# Side-chain changes in a minibinder against Imm1

The target was the immunity protein Imm1 from Actinomycetes, possibly a single domain of it. Every structure here was predicted, and every outcome was inferred from those models rather than measured.

Target sequence: MTIPMLQALEADGTPWDDPTEEQLHDLLANMTLTWRFVIVRRLDLEPADQHYMQVHLNDDLSYQLEYREGGPDKHFQACFDTRDQGPFAVEPVAEVLRDWAFGRSSWRQALPWVPFTALPQPGSRVTLP

Starting binder: KPESEMSWQERAALYQREGQENIARGPTEAEIALVISAFIAYLIKSEKDGENPSLEEKTDYLMRFIKKIFV

Backbone model:
């Protein structure tokens, strides 16, 4: 059985089986404030559905990266501040994603990863009826 | 529910829905002002660093900024 090792998903729902490193770069470069989300899954890892990295484009054009490594209690995040490199400086983000996707370990030291729930969660204020 | 408790499928569906909603409303004045402010910051930094980009380079940079608001 031939199963892809990687699958990327764009915010509009478009899937990419076994994307190349160049395709991963282009997926990130094509993100906009409308289509702010790309996720890449490692389908070669167990347990299923618990191994992925996602990239989110923030309103200020910085990026938030998250990865999950085996379960919801193994979910980490980091923000990539690109303001002094401009909104098109996607290569540092792409390098992290490609290294993770292709099993190169340098991505672990590339960003100051913290647990996803380490920050206070923004809560909705009480809404009057 | 907090996003940390969502499956990747739930996260993806959330963001796809947000994209559809953003298309319907279009960019806000706040979003446009943020991109303009970031471009002005680029111009200020270029001057402080002694860089002298051409008008064409500045225009191309701004157009890429604007395209980041819309696809």
């Amino acid at each position: 059985m031939t199963i892809p090792m990687l699958q990327a998903l764009e915010a509009d729902g478009t899937p990419w089986d076994d994307p190349t490193e160049e395709q991963l770069h282009d997926l990130l470069a094509n993100m906009t404030l409308t289509w702010r989300f790309v996720i890449v899954r490692r389908l070669d890892l167990e347990p299923a559905d618990q191994h992925y990295m996602q990239v989110h484009l923030n309103d200020d054009l910085s990026y938030q990266l998250e990865y999950r490594e085996g379960g919801p209690d193994k979910h980490f995040q980091a923000c990539f501040d690109t303001r002094d490199q401009g909104p098109f400086a996607v290569e540092p983000v792409a390098e992290v994603l490609r290294d993770w996707a292709f099993g190169r370990s340098s991505w672990r030291q590339a960003l100051p990863w913290v647990p996803f729930t380490a920050l206070p969660q923004p809560g909705s204020r009480v809404t009057l009826p | 529910k907090p996003e940390s408790e969502m499956s990747w499928q739930e996260r993806a569906a959330l963001y796809q829905r947000e994209g559809q909603e953003n298309i319907a409303r279009g960019p806000t004045e706040a979003e446009i002002a943020l991109v303009i402010s970031a471009f002005i910051a680029y111009l200020i930094k270029s001057e402080k660093d002694g860089e002298n980009p051409s008008l064409e380079e500045k225009t191309d940079y701004l157009m890429r900024f604007i395209k980041k608001i819309f696809v």

The 71-residue binder had three helices. Helix 1 lay across the target's strands, with Trp8 against target Ile39 and Tyr52, and Tyr15 against target Phe37 and His56. Helix 2 made scattered contacts. From helix 3, Tyr61 and Phe65 covered the target's Pro87–Phe88 loop, while Lys68 hydrogen-bonded to the backbone around target Met31. This design was the first baseline, and only a superior variant replaced a baseline.

## Step 1: R11L

Binder Arg11, in helix 1, formed a salt bridge with target Glu66. Leucine there was predicted to weaken binding. No reliable pose emerged, perhaps because leucine offered neither arginine's reach nor a polar group.

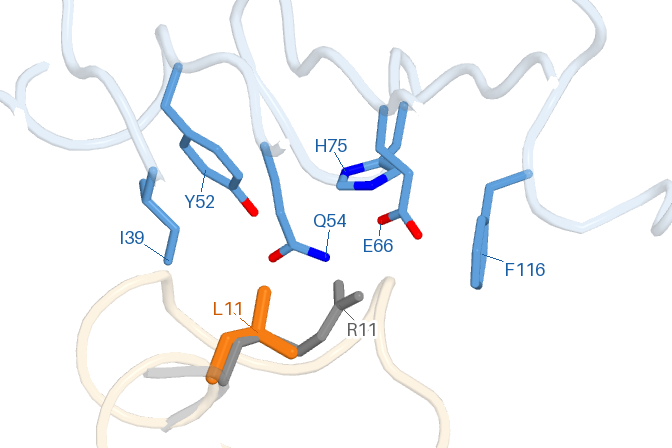
R11L near target Ile39, Gln54 and Glu66, with the old side chain gray, the new one orange and target residues blue. Only one of the repeated predictions is pictured each time, with dashes for its possible hydrogen bonds; the text counts only contacts that most of the models share.

## Step 2: P2D

Pro2, in the binder's opening loop, had no consistent partner on the target. Aspartate left the score essentially unchanged and was not kept. It found no partner either, and the loss of packing by binder Ala12 on target Phe37 and binder Phe65 on target Pro87 apparently cost little.

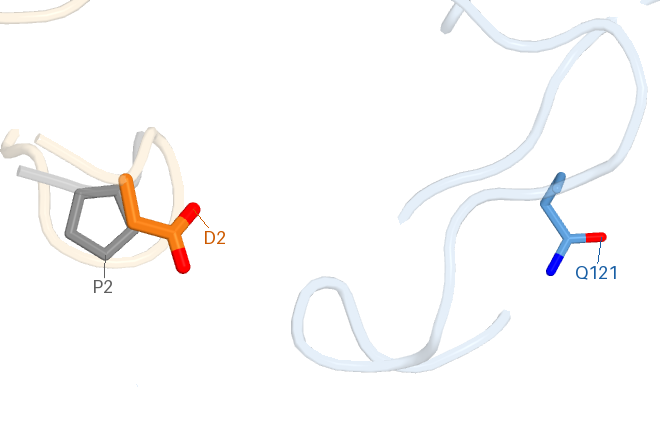
P2D beside target Gln121.

## Step 3: F70V

Binder Phe70, late in helix 3, also lacked a lasting target contact. The valine variant was inferior by the score and could not be placed with confidence. The interface contacts did not explain this.

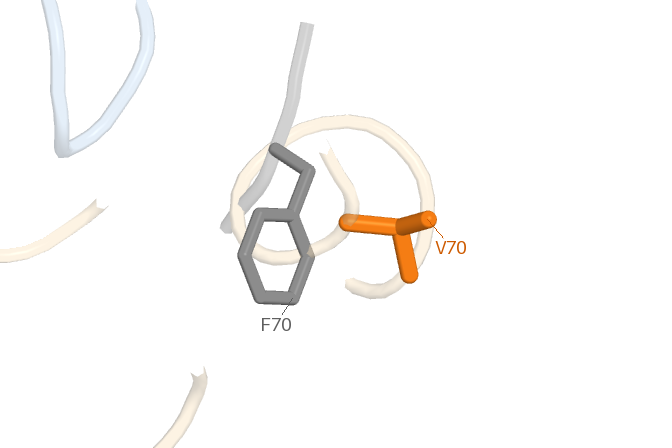
F70V in superposition, with no target residue near enough to draw.

## Step 4: R11Y

This change replaced binder Arg11, still paired with target Glu66, with tyrosine. It was predicted to strengthen binding, and the variant became the baseline. Tyr11 lay against target Phe37, Ile39, Gln54, His56 and Arg125, and hydrogen-bonded to His56. A broad ring with a polar tip probably suited this partly greasy, partly polar surface. Elsewhere, binder Glu18 gained a salt bridge to target Arg36, although helix 3 lost some packing on target Phe88.

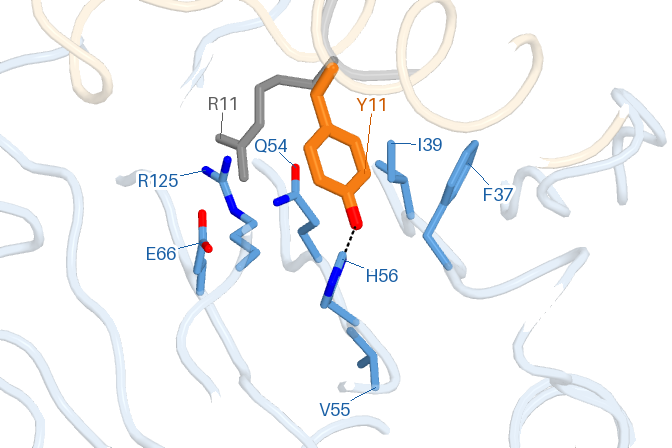
R11Y among target Phe37, Ile39, His56 and Glu66.

## Step 5: Y11H

Histidine next replaced binder Tyr11, which spanned the strands around target Phe37 and His56. The result was expected to be a much weaker binder, and its pose was uncertain. The smaller, more polar ring probably could not reproduce tyrosine's packing and reach.

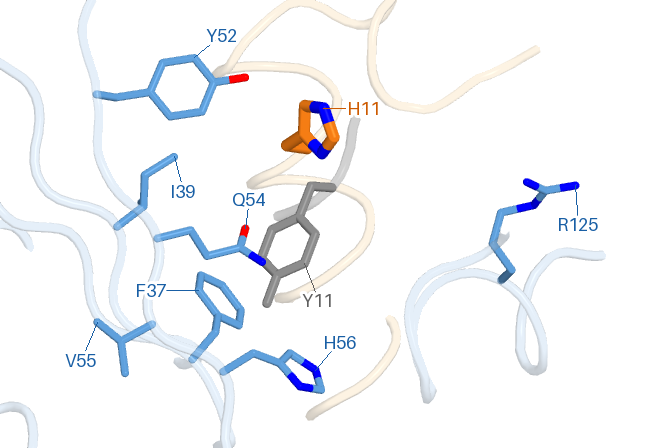
Y11H near target Phe37, Gln54 and His56.

## Step 6: L14K and E31P

Binder Leu14 in helix 1 had no regular target contact, and Glu31 in helix 2 only grazed target Leu33. Together, lysine and proline were predicted to be severely damaging. No dependable pose remained. Proline may have strained the local backbone, or lysine may have disturbed the binder's own packing, but the effects could not be separated.

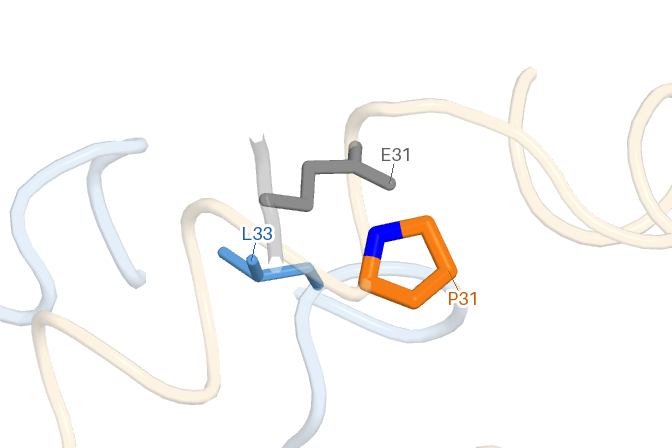
E31P in superposition beside target Leu33.

## Step 7: M6Y and L34R

The backbone of binder Met6, in the opening loop, hydrogen-bonded to target Arg68, while Leu34 in helix 2 rested on target Asp60. The double change was far inferior by the score. Tyr6 kept the backbone bond, and Arg34 hydrogen-bonded to target Tyr63 and the backbone of Leu28 and Met31. However, the binder shifted, and its Tyr11 left target Phe37, Ile39 and Gln54. The new bonds may have come at the expense of more valuable packing.

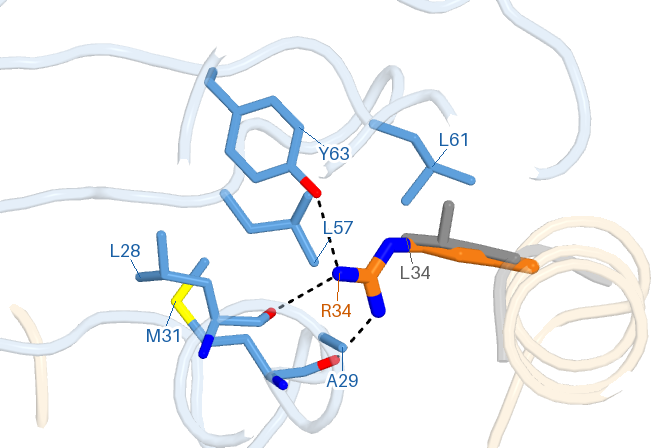
L34R in superposition among target Leu28, Met31, Leu61 and Tyr63.

## Step 8: Y15S and Q16A

In helix 1, binder Tyr15 touched target Arg36, Phe37 and His56, and binder Gln16 bonded to the backbone of target Asp12. Shortening both was predicted to weaken binding greatly, and no convincing pose was found. An aromatic ring and an amide disappeared together, so either loss could have been responsible.

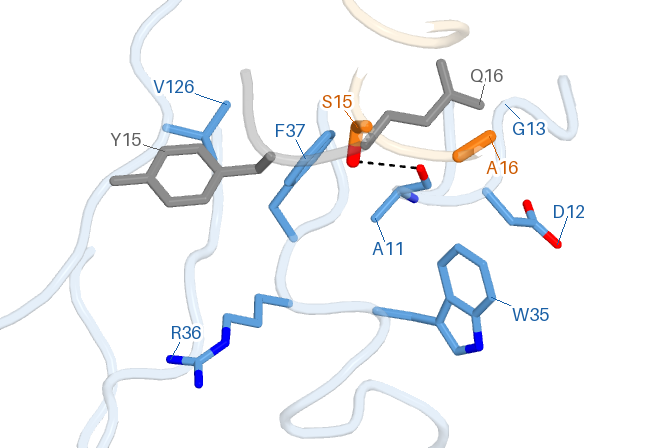
Y15S and Q16A near target Asp12, Arg36 and Phe37.

## Step 9: Q16L

Here binder Gln16, the partner of target Asp12, was changed alone. Leucine was predicted to be very damaging, leaving the binder without a trustworthy placement. Its side chain is similar in size but cannot hydrogen-bond, which suggested that this target loop needed a polar partner.

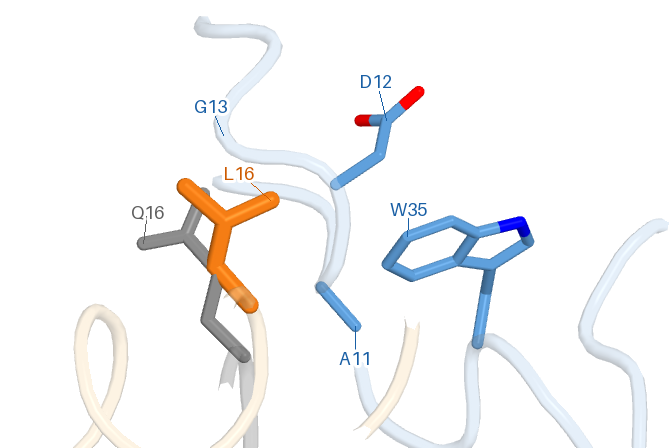
Q16L beside target Ala11, Asp12 and Gly13.

## Step 10: Q16N and F65L

Asparagine replaced binder Gln16 at target Asp12, and leucine replaced binder Phe65 in helix 3, which in this baseline touched target Gly86 and Pro87. The pair was superior by the score, and both changes were carried forward. Asn16 bonded to the backbone of target Ala11, while Leu65 nestled against target Pro87 and Phe88. Each plausibly kept suitable chemistry in a smaller shape, though neither could be credited alone.

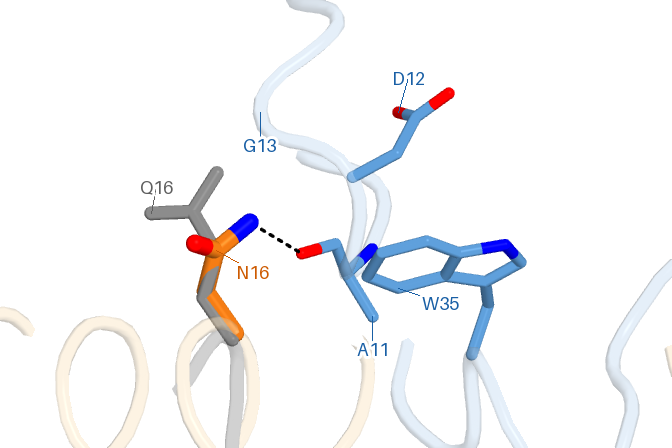
Q16N beside target Ala11, Asp12 and Trp35.

## Step 11: Y11R and A38L

Binder Tyr11, on the patch around target His56, reverted to arginine, while Ala38 in helix 2, which had no stable contact, became leucine. The pair was predicted to be tolerated, with no clear gain, so the baseline stood. Arg11 regained target Glu66, and Leu38 brushed target Leu61 and Pro87. Given tyrosine's earlier advantage, Leu38 or the altered background may have compensated, but these contacts did not settle it.

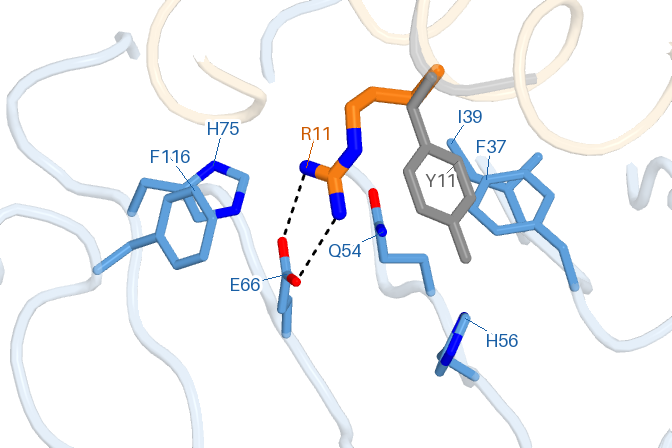
Y11R among target Phe37, His56 and Glu66.

## Step 12: S4G and Q20H

Ser4 in the binder's opening loop lay against target Phe116 and Thr117, and binder Gln20 in helix 1 against target Trp35. This variant was expected to be a far weaker binder. His20 stayed on Trp35, but Gly4 lost its contacts and the pose moved. Glycine may have loosened the loop, although a contribution from histidine could not be excluded.

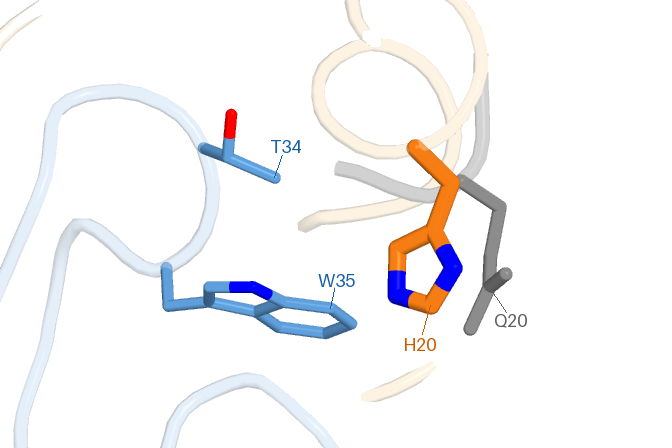
Q20H beside target Thr34 and Trp35.

## Step 13: Y11G

Glycine removed the ring that binder Tyr11 laid over target Phe37, Ile39 and His56. Predicted binding weakened sharply. Gly11 held no contact, the binder repositioned, and its Trp8 lost target Asp49 and Tyr52. Both the missing side chain and glycine's poor helix propensity probably contributed.

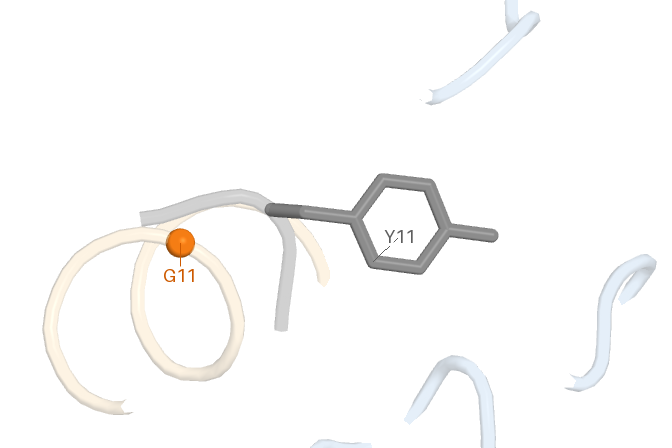
Y11G in superposition, with no target residue within drawing distance.

## Step 14: L65R

Binder Leu65 sat on target Pro87 and Phe88. With arginine there, the design was markedly inferior by the score. Arg65 bonded to target Asn30 instead, and in the shifted pose binder Lys68 lost its bonds to the backbone of target Met31 and Leu33. A charge seemed poorly suited to the nonpolar patch that leucine had covered.

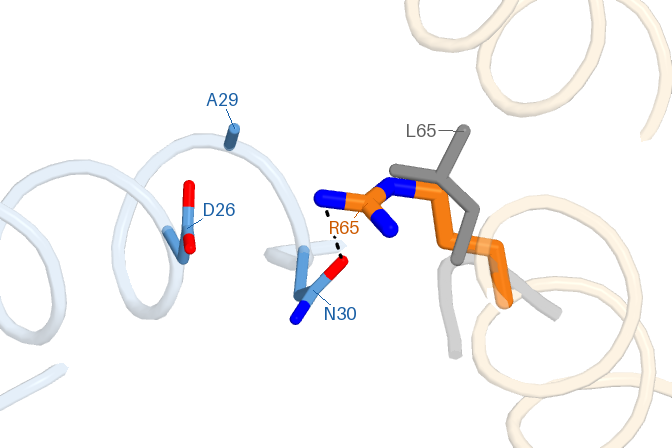
L65R in superposition near target Asp26, Ala29 and Asn30.

## Step 15: W8D and R64L

Binder Trp8 contacted target Leu9, Ile39, Arg41, Asp49 and Tyr52, while binder Arg64 in helix 3 leaned on target Phe88. Changing both was predicted to be highly damaging. Asp8 found no steady partner, Leu64 merely skimmed target Pro87, and the binder moved. Losing the large indole was the likelier cause, though it was not tested alone.

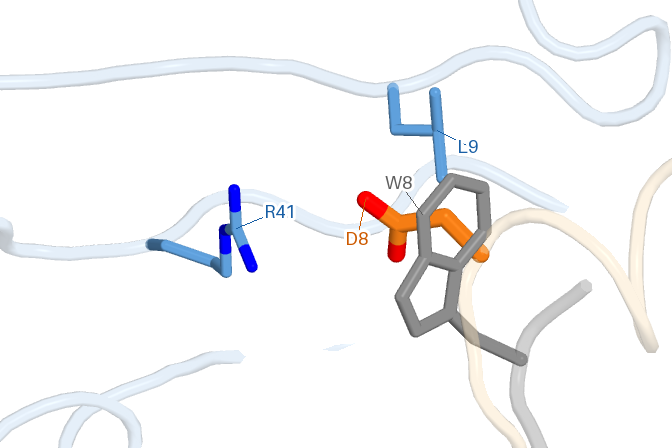
W8D in superposition near target Leu9 and Arg41.

## Step 16: Y61F

Binder Tyr61 in helix 3 covered target Pro87 and Phe88. Removing its hydroxyl was predicted to be roughly neutral, and the baseline kept tyrosine. Phe61 made the same contacts, suggesting that the ring did the work.

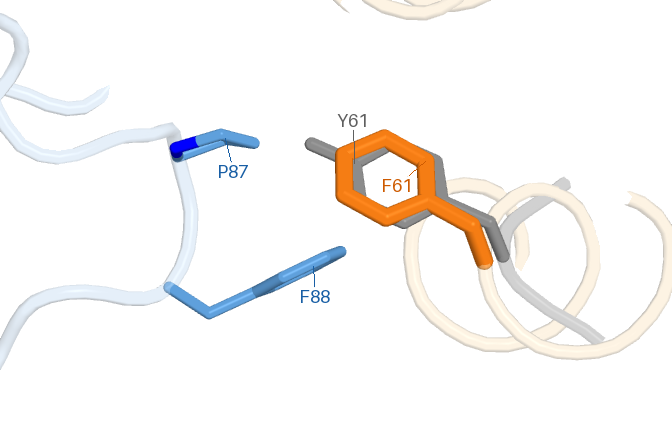
Y61F beside target Pro87 and Phe88.

## Step 17: L65A

Alanine trimmed binder Leu65 where it met target Pro87 and Phe88. The variant was expected to be a weaker binder. Ala65 scarcely reached Phe88, so a methyl group was probably too small to cover the patch.

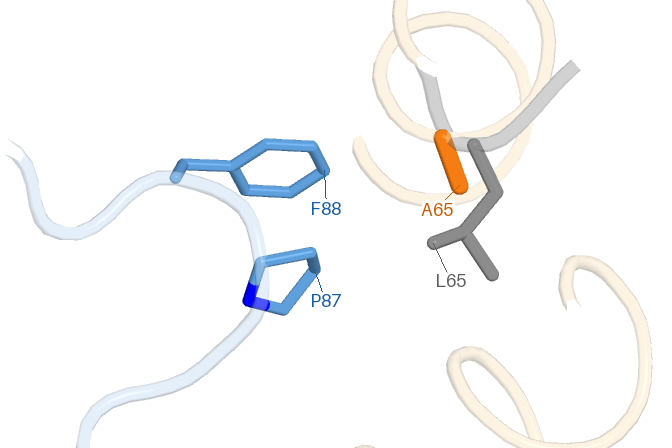
L65A beside target Pro87 and Phe88.

## The best design and what Imm1 wants

The best of the series was the step 10 variant, carrying R11Y, Q16N and F65L. It was far superior to the start by the score, and its interface was confidently predicted.

Final binder: KPESEMSWQEYAALYNREGQENIARGPTEAEIALVISAFIAYLIKSEKDGENPSLEEKTDYLMRLIKKIFV

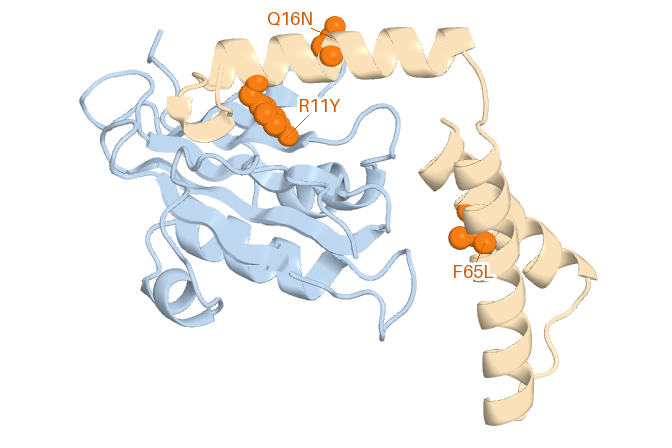
The final complex, with the target pale blue, the binder pale orange and side chains that differ from the start as orange spheres.

The predictions favored aromatic side chains along binder helix 1, with Trp8, Tyr11 and Tyr15 covering the target's strands, although positions 8 and 15 were changed only in pairs. Position 11 preferred a long side chain with a polar tip: tyrosine did best in single changes, and arginine matched it only alongside A38L. Position 16 favored an amide able to bond to the target's backbone. In helix 3, the models favored an aromatic ring at 61, with or without a hydroxyl, and a sizeable nonpolar residue at 65, both facing target Pro87 and Phe88.

The predictions disfavored leucine, histidine or glycine at binder position 11, leucine at 16, arginine or alanine at 65, and valine at 70. They also argued against gaining hydrogen bonds at the cost of displacing either helix from its packing on the target.